User: How does this starting minibinder sit on its target, a bacterial SUF system NifU family Fe-S cluster assembly protein?

Target: MSLEELYQDLILDHFKNPRNKGPLKEPTASCSLLNPLCGDEIEVNIKDQDNSLPEIKFSGKGCAISQASASMMTELCAGRSREEVLRLCETFRKLMRGEIEPEEAEELQDVLALEGVRKFAPRVKCAVLAWEALEKCLKGQGEV

Starting design: QFETIEEYIKISEELLANEKLLKTEEGKKLAKKLMENAMKYSNQEPTKEQEAKIAIIEIRLGKLLDKINQ

Predicted starting complex, target first:
Amino acid sequence: MSLEELYQDLILDHFKNPRNKGPLKEPTASCSLLNPLCGDEIEVNIKDQDNSLPEIKFSGKGCAISQASASMMTELCAGRSREEVLRLCETFRKLMRGEIEPEEAEELQDVLALEGVRKFAPRVKCAVLAWEALEKCLKGQGEV
Amino acid sequence: QFETIEEYIKISEELLANEKLLKTEEGKKLAKKLMENAMKYSNQEPTKEQEAKIAIIEIRLGKLLDKINQ
Repeated sequence: MSLEELYQDLILDHFKNPRNKGPLKEPTASCSLLNPLCGDEIEVNIKDQDNSLPEIKFSGKGCAISQASASMMTELCAGRSREEVLRLCETFRKLMRGEIEPEEAEELQDVLALEGVRKFAPRVKCAVLAWEALEKCLKGQGEV
Repeated sequence: QFETIEEYIKISEELLANEKLLKTEEGKKLAKKLMENAMKYSNQEPTKEQEAKIAIIEIRLGKLLDKINQ
């Protein structure tokens, strides 16, 4: 199996079998963002405890890229410190903007399956939407 | 322009499976047209299966056109 085939399978798996999709009871922060270009809407809910993210969920609707990105994000970020999650959000944003190469972003793990999205600019916003919502939650710009 | 999501998917998958055509100017011109018409389906919402296919098509077209421009 080639790396490209593995990446395609990861995207399809996360789209068809999303991790951590659904409501979160008594979240400490919540943020919902809309992509006006295609109508994607992603809500991120977190329970932020002692400067760590023990629980994270997402909900909403959107294209396969936004849904797979949200799923991969929740899996990567759960249980990590707030500081580490914010750094991962910045790394992903830089990757999608082409400011760094995949070899500089190995901390993203399975999220690297999305690296090819940067070659199709209209979908970059879809890929980052959940990450922007998570970032807002962590920076105190979400709702409680 | 493409009238249906299924037409877009069919043409895109056929192009991406045809390595000989992709090396021709006709194939490259079609790839550019498919990229320009991405997300432009008249009043149609894709099914979940169609969304999955579109995502893979878009990534493959983006990488192909990036190679051509280099």

Advisor: It binds through its third and fourth helices, according to the model. Helix 3 sets M35, A38 and M39 against the target's F120, P122 and R123. Helix 4 lies across the target's Q8, L12, F15, C63, I65 and V117. Its E58, K63 and D66 form salt bridges with the target's R123, E115 and K119, respectively.

All structures and outcomes here are computed, not measured, with changes in binding reflecting how a structure predictor rates each variant's interface.

User: Binder N43, in helix 3, has no steady contact with the target. What does N43→K do?

Advisor: It ranks better than the start and becomes the reference. The lysine finds no steady partner either, so direct contact doesn't explain the gain. Nearby, binder A38 moves from the target's F120 to P122, while M35 reaches target K119 and M39 reaches target C38. Binder K63 loses its salt bridge.

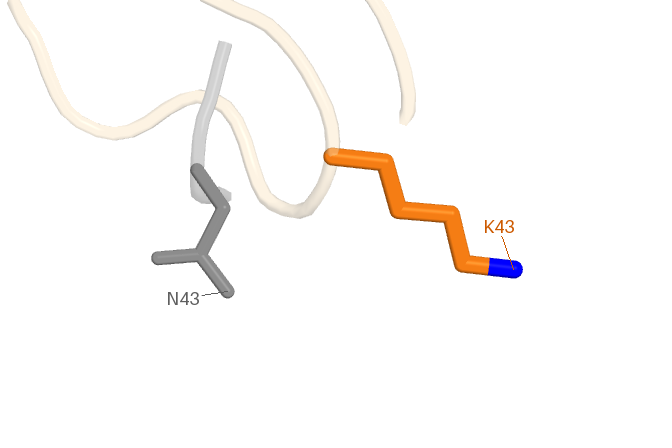
N43→K, with the old binder laid onto the new pose and no target residue near enough to draw; close-ups show old side chains in gray, new ones in orange and target residues in blue. Throughout, dashed lines are the polar contacts of just the one model drawn; the text follows the consensus of the predictions, so the two can differ.

User: L34, also in helix 3, only grazes the target's F120. How about L34→F?

Advisor: Predicted binding is weaker, so leucine stays. The new ring does pack against F120, but binder R60 loses its packing with target E4. Extra bulk at this edge may disturb the fit farther along.

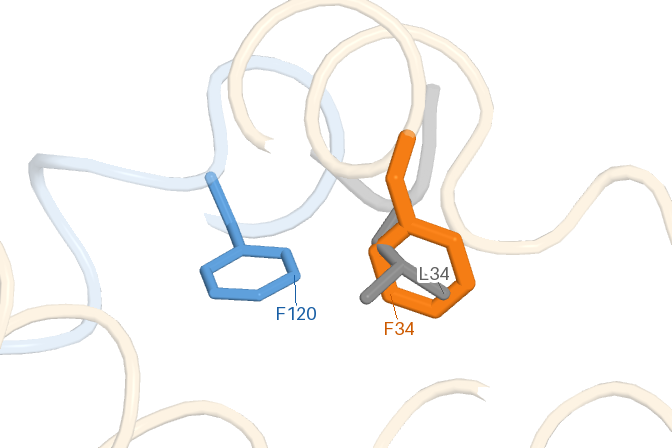
L34→F beside target F120.

User: Its neighbor M35 rests against the target's K119 and F120. What happens with M35→L?

Advisor: That design scores below the reference. Leucine keeps only F120, the pose shifts, and binder A38 and M39 both leave the target's P122. A shorter, branched side chain probably lacks the reach this position needs.

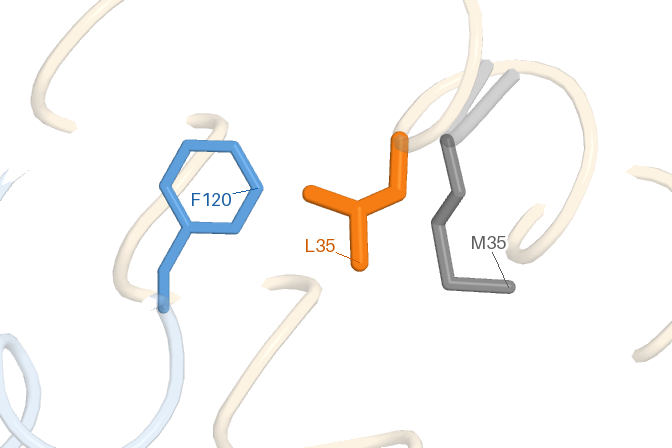
M35→L and target F120, with the old binder laid onto the new pose.

User: In helix 4, E58 lies against the target's F120 and forms a salt bridge with R123. And E58→R?

Advisor: It ranks far worse, and the model cannot place the binder with confidence. The likely cause is charge reversal, which exchanges an attraction to R123 for repulsion between arginines.

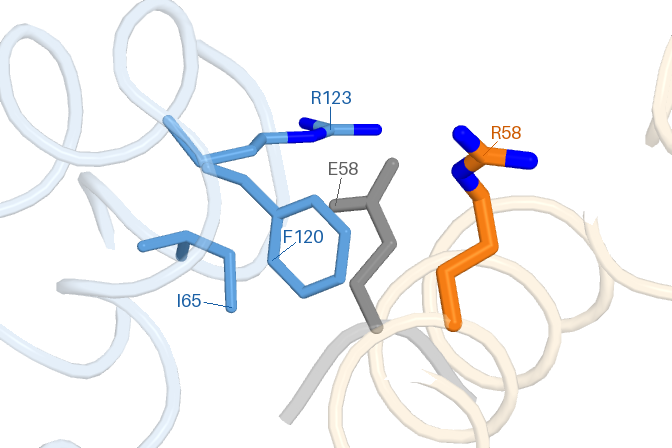
E58→R with target I65, F120 and R123.

User: I54, a turn earlier, just brushes the target's R123. What does I54→T give?

Advisor: The design ranks about level with the reference, so the swap isn't kept. Threonine hydrogen-bonds to R123, while binder I59 trades target L114 for I65. The new bond may do little more than replace one to water.

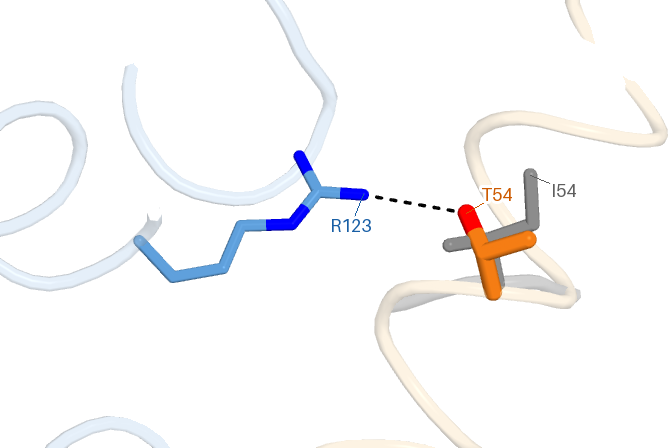
I54→T beside target R123.

User: Back in helix 3, M39 touches the target's C38, P122, R123 and C126. How does M39→Y fare?

Advisor: Predicted binding is much weaker. Tyrosine retains only P122, and binder E58 stops packing against R123. Flexible methionine can apparently settle among these residues in a way a broad, rigid ring cannot.

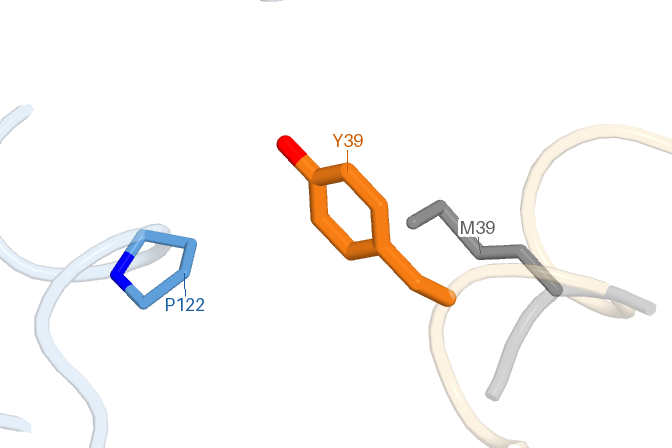
M39→Y and target P122, with the old binder laid onto the new pose.

User: A55, in helix 4, sits against the target's I65. What about A55→E?

Advisor: It scores below the reference. Glutamate touches the target's C63, A64 and I65, hydrogen-bonds to the backbone of the latter two, and forms a salt bridge with R123. But the pose shifts, and helix 3 loses contacts with target K119, P122 and C38. Making room for a larger, charged group probably costs more than its bonds repay.

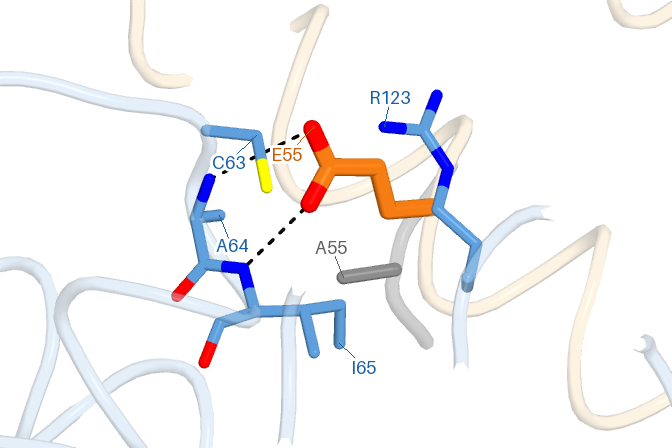
A55→E among target C63, A64, I65 and R123.

User: R60, in the same helix, lies along the target's E4 and Q8, with a salt bridge to E4. What comes of R60→T?

Advisor: This design ranks far worse. Threonine only skims Q8, the bridge is gone, and helix 3 loses contacts too. Arginine's length and charge seem to secure this side of the interface, and threonine also suits a helix less well.

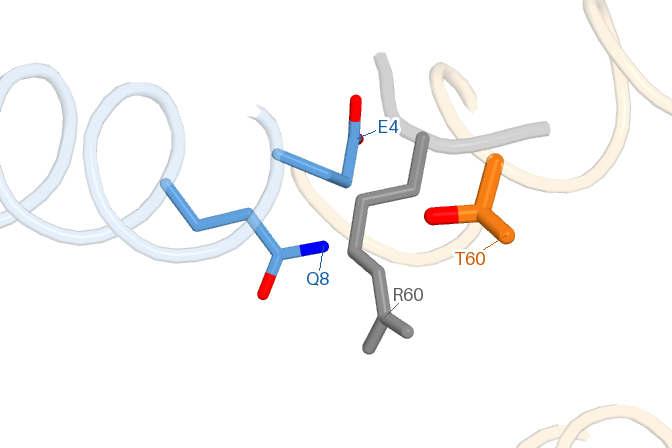
R60→T with target E4 and Q8.

User: Helix 4 also puts A52 against the target's F15. How does A52→F compare?

Advisor: Predicted binding is weaker. The ring spreads over the target's Q8, I11, L12 and F15, a largely hydrophobic patch that might seem to suit it. It may be too bulky for the gap between the helices.

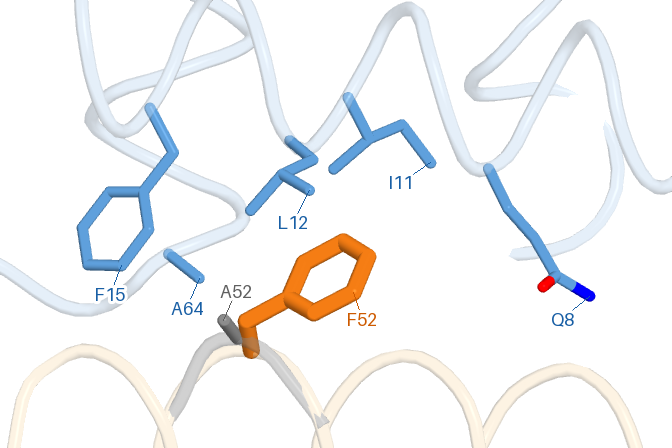
A52→F with target Q8, I11, L12, F15 and A64.

User: E36, in helix 3, makes only glancing contact with the target's P122. And E36→A?

Advisor: Predicted binding is essentially unchanged, and the reference stands. Alanine touches P122 just as lightly, suggesting that this side chain contributes little.

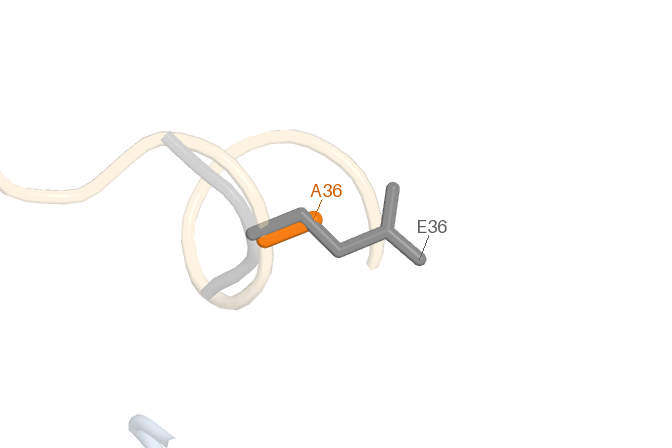
E36→A, with no target residue near enough to draw.

User: Take A52 again, resting on the target's F15. What does A52→G do?

Advisor: It scores above the reference and takes its place, so K43 and G52 carry forward. Glycine sits lightly by the target's L12, F15 and A64. Binder M39 gains target F120, I59 gains G116, and K63 recovers its bridge to E115, while helix 3 gives up some contacts.

Those same changes accompany phenylalanine here, so they can't explain the gain alone. More plausibly, space is tight, and removing the side chain lets helix 4 settle comfortably despite glycine's usual cost in a helix.

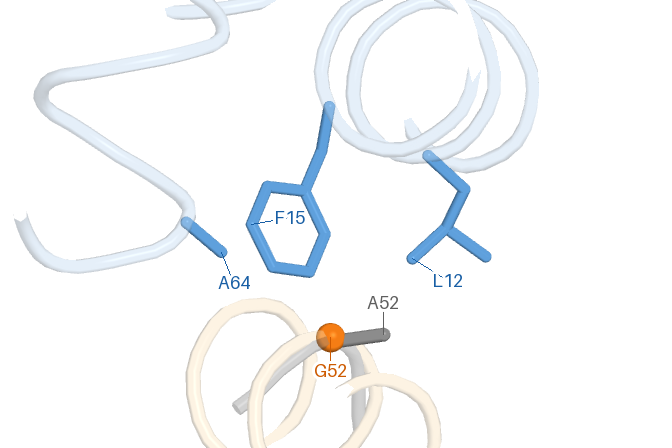
A52→G with target L12, F15 and A64.

User: K48, a turn earlier, also leans on the target's F15. How about K48→R?

Advisor: The two designs rank about the same, so lysine stays. Arginine keeps the packing and adds a hydrogen bond to F15's backbone. Either long side chain seems able to cover the ring.

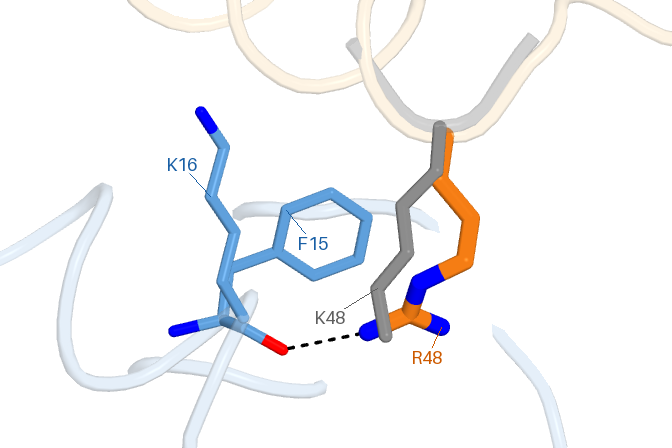
K48→R near target F15 and K16.

User: E58 still packs against the target's F120 and R123, with its salt bridge. What happens with E58→H?

Advisor: It ranks worse. Histidine keeps F120 and hydrogen-bonds to R123, but the salt bridge disappears. Together with the arginine result, this suggests that the negative charge matters and a neutral hydrogen bond only partly replaces it.

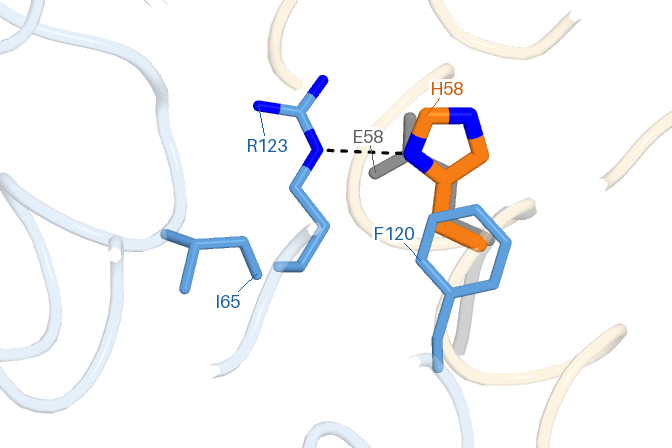
E58→H with target I65, F120 and R123.

User: Next door, I59 lies on the target's G116 and V117. What does I59→L give?

Advisor: The design scores below the reference. Leucine touches the same residues, but binder I56 loses target I11, and K63 loses its bridge to E115. Moving the side chain's branch point may change how helix 4 sits.

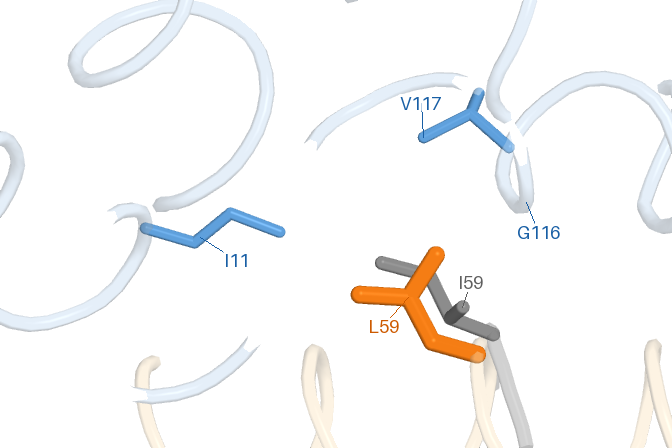
I59→L with target I11, G116 and V117.

User: In the current reference, M35 packs against just the target's F120. How does M35→Y fare?

Advisor: Predicted binding is stronger, and this becomes the reference. Tyrosine has the same partner, so the gain isn't explained by a new contact. Its broad ring may cover F120 more fully than methionine or the shorter leucine can.

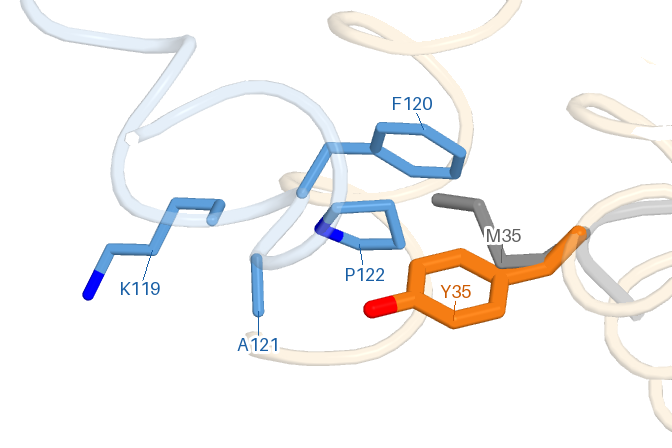
M35→Y with target K119, F120, A121 and P122.

User: D66, late in helix 4, packs and forms a salt bridge with the target's K119. And D66→E?

Advisor: The ranking hardly moves, so aspartate remains. Glutamate preserves both interactions, probably because the flexible lysine can meet an acid of either length.

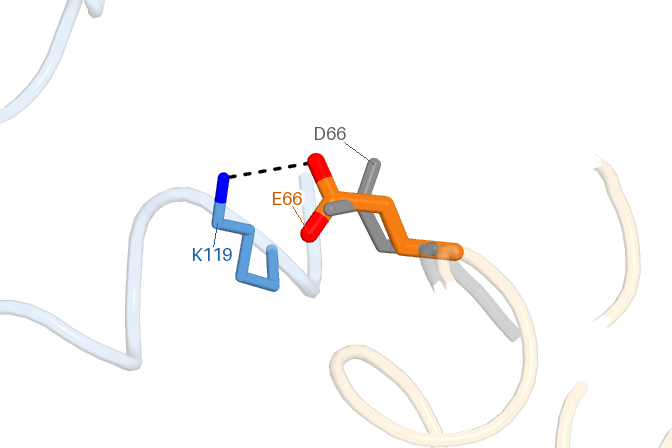
D66→E beside target K119.

User: With G52 and Y35 now present, E58 still meets the target's F120 and R123. What does E58→R do in this setting?

Advisor: Predicted binding is far weaker, again with no reliable pose. The swaps elsewhere apparently cannot offset a positive charge facing R123.

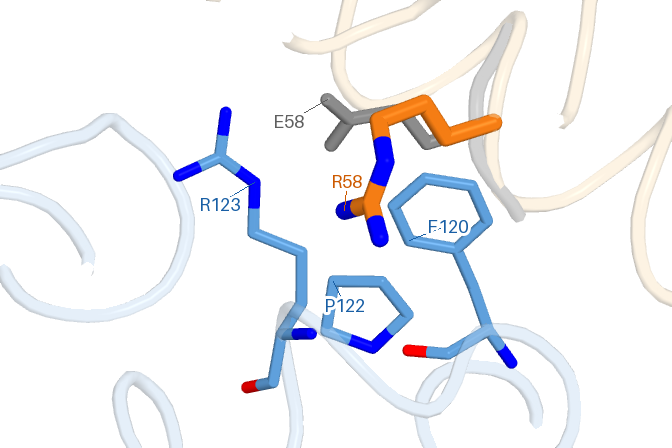
E58→R and target F120, P122 and R123, with the variant laid onto the earlier design's pose.

User: Which design is best overall?

Advisor: The one carrying M35→Y/N43→K/A52→G. It ranks far better than the start, and its predicted interface is confident. In this model, binder K43 hydrogen-bonds to the backbone of target L37, S42 to R123, and E51 to the backbone of A64.

Final design: QFETIEEYIKISEELLANEKLLKTEEGKKLAKKLYENAMKYSKQEPTKEQEGKIAIIEIRLGKLLDKINQ

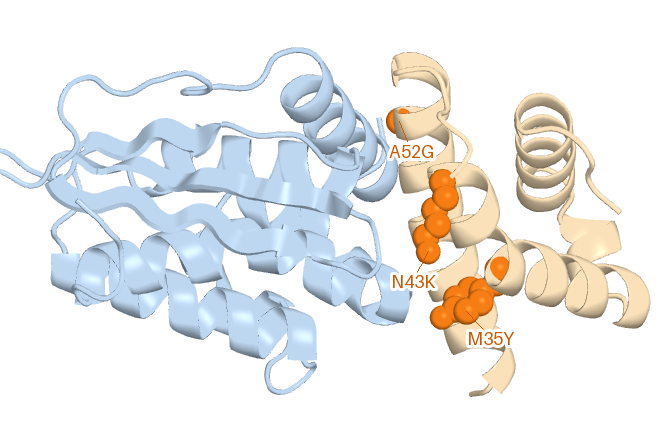
The final complex, with the target in pale blue, the binder in pale orange and side chains that differ from the start as orange spheres.

User: So what does this target want from a binder?

Advisor: The predictions favor close coverage of the target's F120, P122 and R123. That means an acid at binder position 58, flexible methionine at 39 and tyrosine at 35. Lysine is preferred to asparagine at 43, though the reason is uncertain.

Along helix 4, they favor small residues at the close approaches: glycine at 52 by the target's F15, and alanine at 55 by I65. Isoleucine suits 59, over the target's G116 and V117. Arginine is worth keeping at 60, although it isn't among the final model's main contacts. An acid at 66 pairs with target K119, and either lysine or arginine at 48 covers F15. The swaps tried at 36 and 54 make little difference.

Above all, the predictions argue against a positive charge at 58, a bulky ring at 39 and a short side chain at 60. They also disfavor leucine at 35 or 59 and added bulk at 34, 52 or 55, even when that bulk makes new contacts.